The target is an ATPase from Flavobacteriaceae.

Target sequence: MESTDNSIVIQQIFDKPINIVWEAISNPKQMQQWFFEQIEDFKPEIGFKTSFVVTVEDRIYTHLWELTDVIPQKKIVYNWKYLEHQGNANVIFELFEVENKTKLVLTNLGLESFPNNIPEFTHQSCVDGWNYFIKNSLKNYLSQ

Starting minibinder: MVLPKSQVKRFIAEALSKMSEEEVERAAGRVSDPETRRRVLAGLLESWRRVKAGGDPEELPYAELKELQHALLQ

All structures and outcomes described here are computed predictions, and none comes from an experiment.

We begin with F11W, in the binder's first helix, where F11 rests against target Y132 and N136. Predicted affinity falls, so the starting sequence remains our working design. Tryptophan reaches the same target residues, which suggests that its larger ring adds bulk without finding anything new to hold.

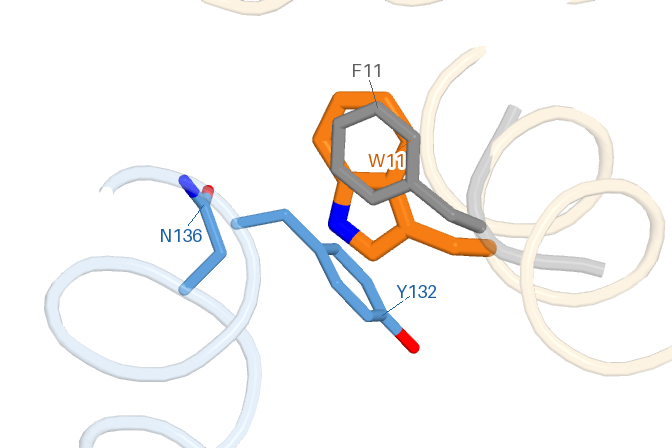
F11W beside target Y132 and N136, with the old side chain in gray, the new one in orange and target residues in blue. Each close-up shows one of several predicted models, with close polar atoms joined by dashes; some don't hold up in repeat predictions, and the text doesn't count them.

The next mutant is Q7R, a turn earlier in that helix. Q7 hydrogen-bonds to the backbone of target F35 and lies against Y132. Predicted binding is improved, and this becomes the working design. Arginine bonds to the backbones of target W34 and F35 and also to Y132, although binder M1 loses a backbone-to-backbone bond with target S125. The likely advantage is the guanidinium group, which can donate hydrogen bonds in several directions at once.

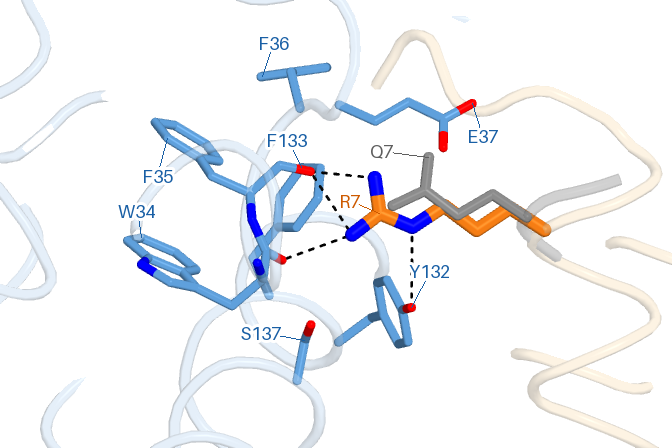
Q7R with target W34, F35, Y132 and their neighbors.

Over in the binder's fourth helix, H70L replaces a histidine that touches and hydrogen-bonds to target Q124 and D128. Predicted affinity falls sharply, and we keep H70. The mutant cannot be placed reliably on the target, so we have no new contacts to read. Presumably a hydrocarbon side chain is a poor partner for this polar patch.

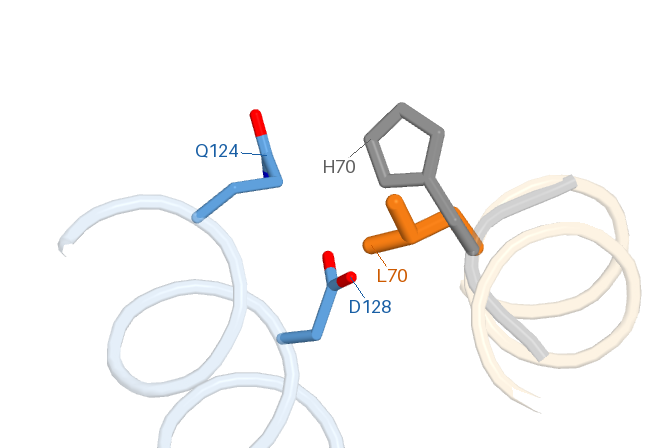
H70L laid onto the earlier design's pose, near target Q124 and D128.

F11V puts a small, branched side chain where the binder's ring meets target Y132 and N136. This edit is expected to reduce affinity greatly, and it is dropped. No dependable binding arrangement emerges. Valine is probably too short to cover the same surface, and it is also a weak helix former.

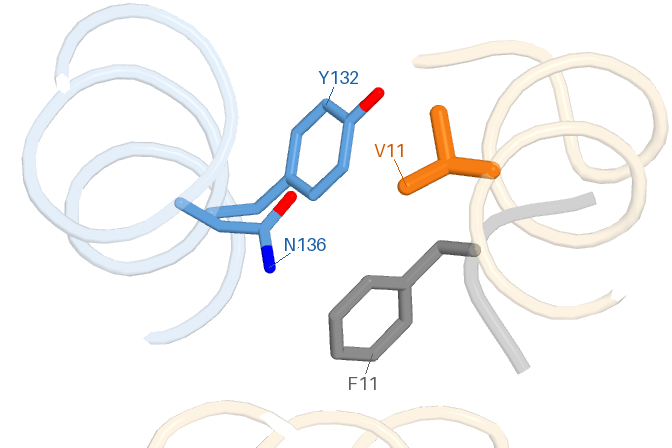
F11V next to target Y132 and N136.

Now consider L3F in the binder's N-terminal loop, where L3 nestles against target Y132 and F133. Predicted binding is much reduced, so leucine stays. The position of this mutant on the target is uncertain, but a rigid ring may simply be too bulky beside those aromatic residues.

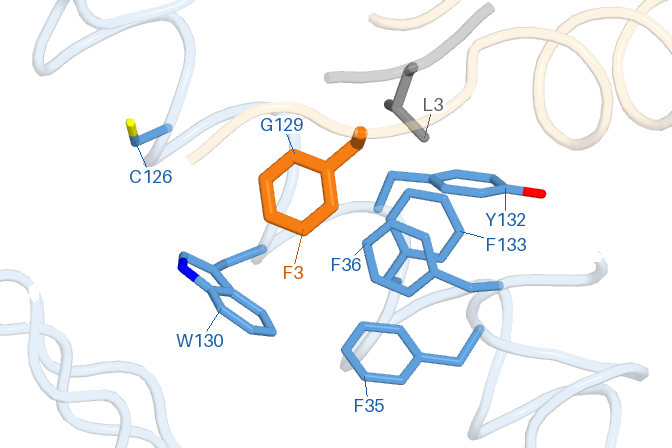
L3F among target residues including G129, W130, Y132 and F133.

With R7K we exchange one positive side chain for another. Binder R7 bonds to the backbones of target W34 and F35, and both touches and bonds to Y132. Predicted affinity falls, and the working design keeps arginine. Lysine still lies against Y132, but the hydrogen bonds are gone. Charge alone, it seems, cannot stand in for arginine's spread of donors.

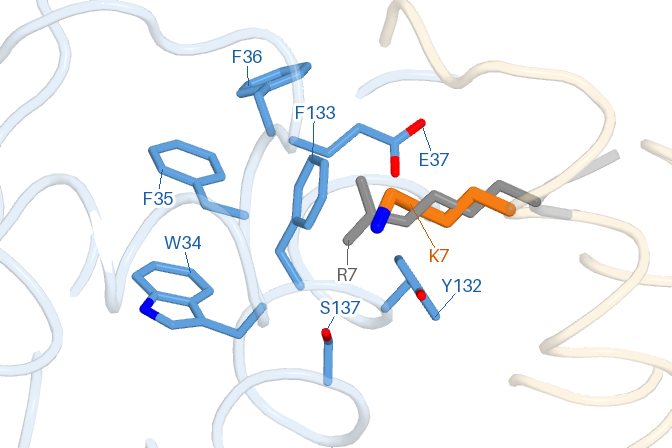
R7K with nearby target residues, including W34, F35 and Y132.

D56E lengthens an acidic side chain in a binder loop that has no lasting contact with the target. Predicted affinity rises markedly, and we carry the edit forward. E56 makes no lasting contact either. Elsewhere, binder M1 now touches target C126, and binder R7 gains bonds to the backbones of target Q32 and Q33. Meanwhile binder V2 leaves target H63, and binder K5 loses its contact and salt bridge with target E57. The binder may settle a little differently, but the contacts do not explain how this edit brings so large a gain.

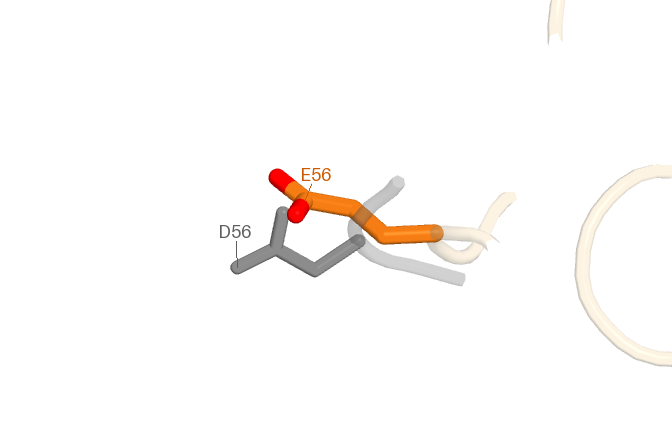
D56E, with no target residue close enough to be drawn.

F11Y adds a hydroxyl to the binder ring that sits on target Y132 and N136. Predicted binding is essentially unchanged, and we stay with F11. Tyrosine keeps the same partners, so the six-membered ring probably does the work, with the hydroxyl merely tolerated.

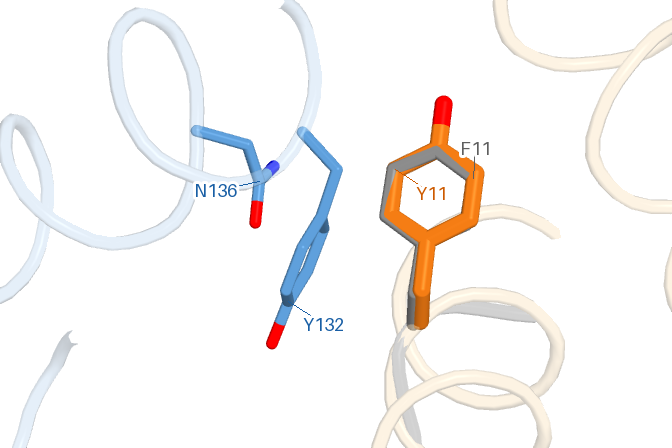
F11Y alongside target Y132 and N136.

The next mutant combines R7E and K66Y. Binder R7 currently bonds to the backbones of target Q32, Q33 and F35 and engages Y132, while K66, in the binder's fourth helix, hydrogen-bonds to target S125. Together the edits bring a steep fall in predicted affinity, and neither is kept. E7 still bonds to Y132, but loses the backbone bonds and puts a negative charge near target E37. Y66 leans on target S125 and D128 and bonds to the latter. The charge reversal is the likelier cause, though this pair cannot establish that.

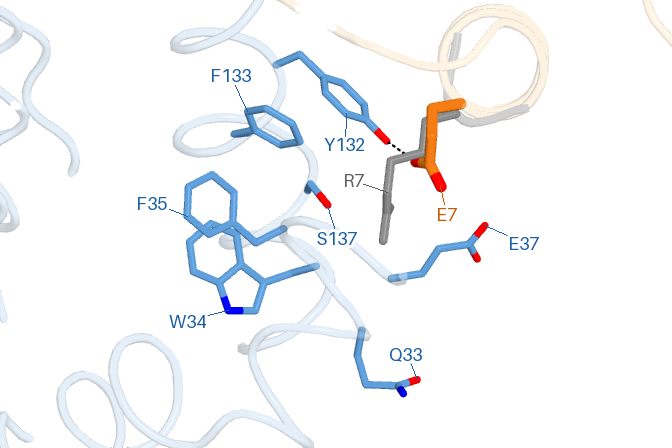
R7E amid target residues including Q33, F35, E37 and Y132.

Another pair is L3V with K66R, changing the binder's leucine against target Y132 and F133 and its lysine bonded to target S125. Predicted binding is improved, and both edits enter the working design. V3 holds the same aromatic partners, while R66 bonds to both the side chain and the backbone of S125. Binder M1, P4 and L73 also pick up target W80, F36 and N131, respectively, although binder V2 loses target Y82. A smaller residue may let the loop seat more closely, and arginine may secure the helix, but we cannot divide the credit.

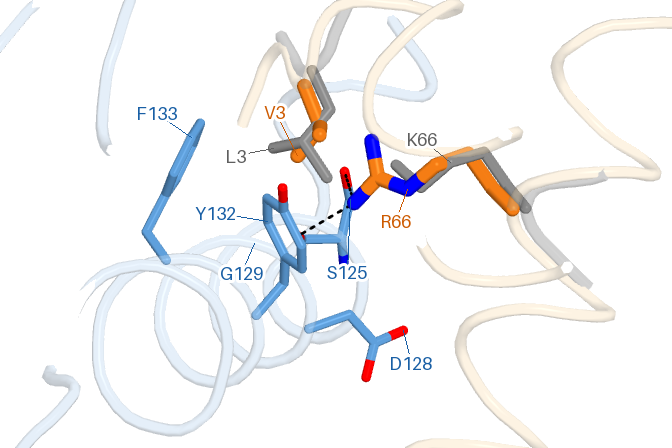
L3V and K66R with target S125, D128, G129, Y132 and F133.

P4F changes the proline just before the binder's first helix, which contacts target F36 and V54. The edit is expected to reduce affinity, so proline stays. Phenylalanine keeps V54 but loses F36, and new contacts elsewhere apparently do not compensate. Proline's compact ring may both fit better and hold the loop in shape.

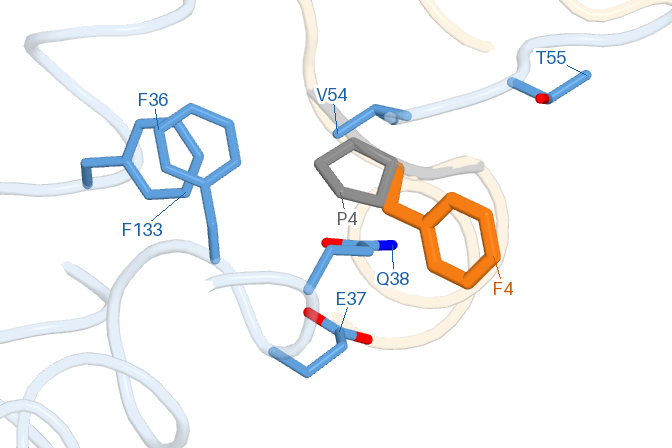
P4F near target F36, V54 and surrounding residues.

In F11I, isoleucine takes the place of the binder ring against target Y132 and N136. Predicted affinity falls a long way, and the edit is set aside. I11 touches Y132 but no longer reaches N136. As with valine, a branched aliphatic side chain seems a poor substitute for a flat aromatic face.

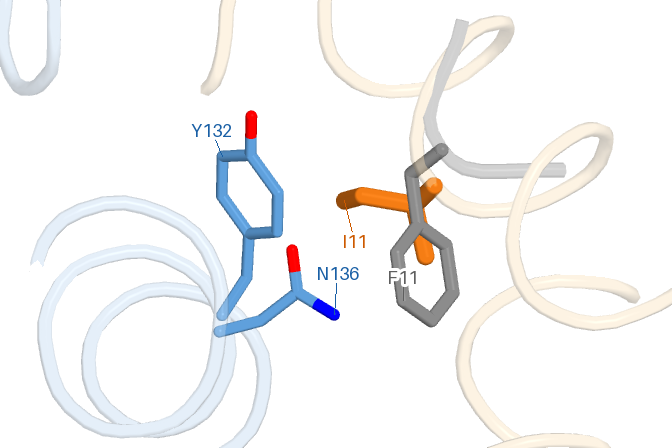
F11I shown with target Y132 and N136.

Now take P4M together with Y62F. Binder P4 sits against target F36 and V54. Y62, in the binder's fourth helix, lies on target V56, E57 and E120, with a backbone hydrogen bond to E57. Predicted binding is reduced, leaving the working design as it is. M4 trades proline's partners for target E37, and F62 retains V56 and E57 but loses E120 and the hydrogen bond. Binder R7 also gives up its bonds to target Q32 and F35. Either edit could be responsible, although the result fits a preference for proline at position 4.

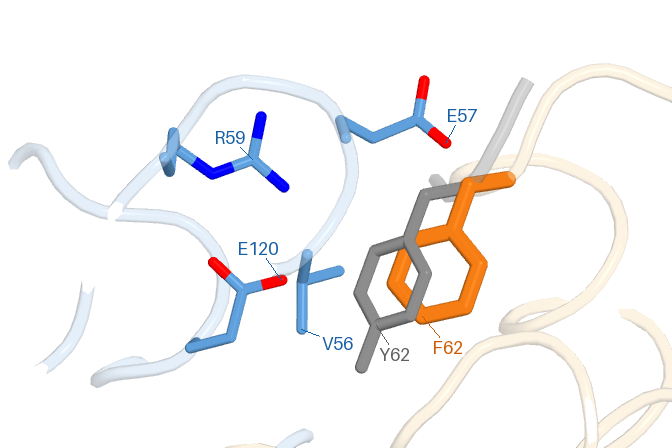
Y62F beside target V56, E57, R59 and E120.

S6I and H70T come as a pair. Binder S6, in the first helix, only grazes target E37, whereas binder H70 contacts target Q124 and D128 and bonds to the latter. Predicted affinity falls, and we take neither edit. I6 remains marginal, and T70 keeps the contact and bond with D128 but loses Q124. Threonine's shorter reach is a plausible cause, though S6I may contribute.

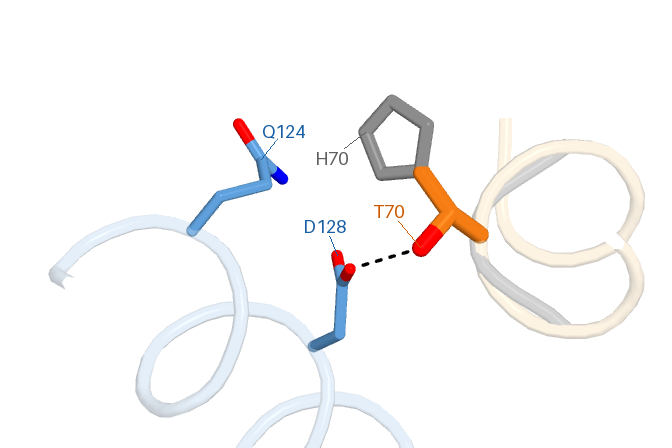
H70T next to target Q124 and D128.

F11L and R66L place leucine at two binder positions, one resting on target Y132 and N136, the other hydrogen-bonded to target S125. This mutant is expected to reduce affinity severely and is discarded. L11 keeps the ring's partners, but L66 has no persistent contact, and the binder also lets go of target W80 and N131. Losing the S125 bonds probably hurts, and losing the ring may as well.

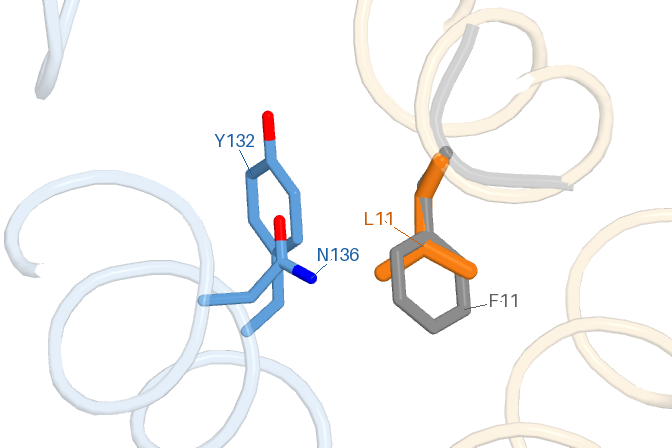
F11L against target Y132 and N136.

H70K and Q74K add positive charge near target D128. Binder H70 bonds to that aspartate and touches target Q124, while Q74, at the binder's C-terminus, just brushes D128. Predicted binding is reduced, so both edits are left behind. K70 still touches Q124 and D128 but makes no hydrogen bond, K74 finds no stable partner, and binder L73 slips off target D128 and N131. The edits are not separated here, but a well-placed hydrogen bond may be worth more than nearby opposite charge.

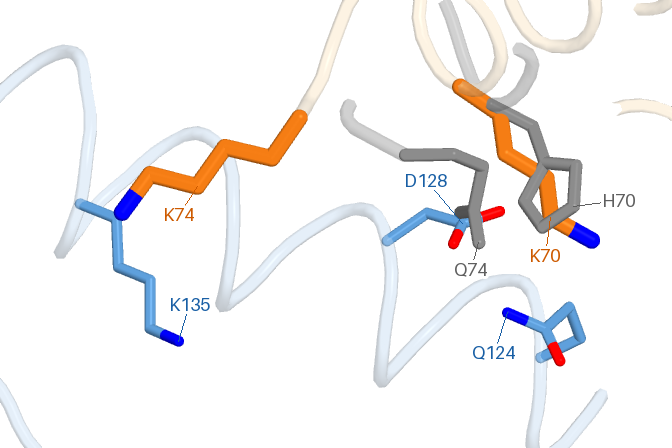
H70K and Q74K with target Q124, D128 and K135.

V3I adds a carbon to the binder valine tucked against target Y132 and F133. Predicted affinity holds about level, and V3 stays. Isoleucine keeps those contacts and also reaches target G129, suggesting that there is room for a little more side chain but little to gain from it.

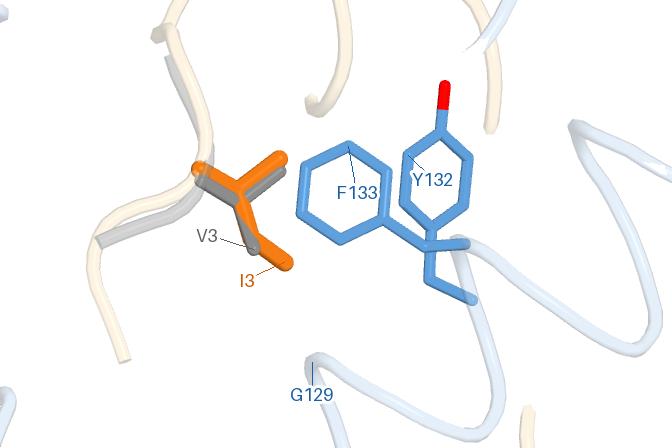
V3I beside target G129, Y132 and F133.

The best design overall therefore carries L3V, Q7R, D56E and K66R. Its predicted binding is greatly improved over the start, and its interface is modelled with confidence.

Final sequence: MVVPKSRVKRFIAEALSKMSEEEVERAAGRVSDPETRRRVLAGLLESWRRVKAGGEPEELPYAELRELQHALLQ

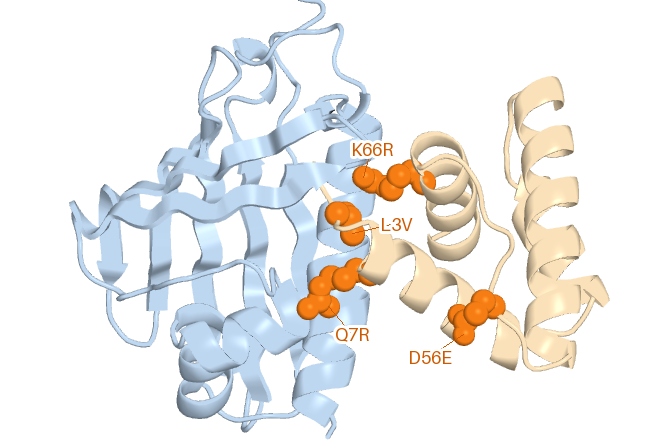
The whole final complex, with the target in pale blue, the binder in pale orange and the side chains that differ from the start as orange spheres.

So what does this target want from a binder? The predictions favor a compact, hydrophobic N-terminal loop. Binder M1 lies among target W80, C126, G129, W130 and F133, and binder V2 against target V54, Y61 and E120, though neither is tested by an edit. Position 3 suits valine or isoleucine against target Y132 and F133, and position 4 suits proline. In the first helix, the predictions favor arginine at 7, bonding to the target backbone at Q32, Q33 and F35, and phenylalanine or tyrosine at 11, against target Y132 and N136.

In the fourth helix, they favor histidine at 70 for target Q124 and D128 and, on the evidence of paired edits only, tyrosine at 62 and arginine at 66, with the unedited L73 adding contact. Glutamate at binder position 56 is strongly favored too, for reasons the contacts leave open. The things to avoid, by these predictions, are phenylalanine at 3 or 4, lysine or probably an acid at 7, a branched aliphatic residue or tryptophan at 11, and leucine in place of the hydrogen-bonding side chain at 70 and probably at 66.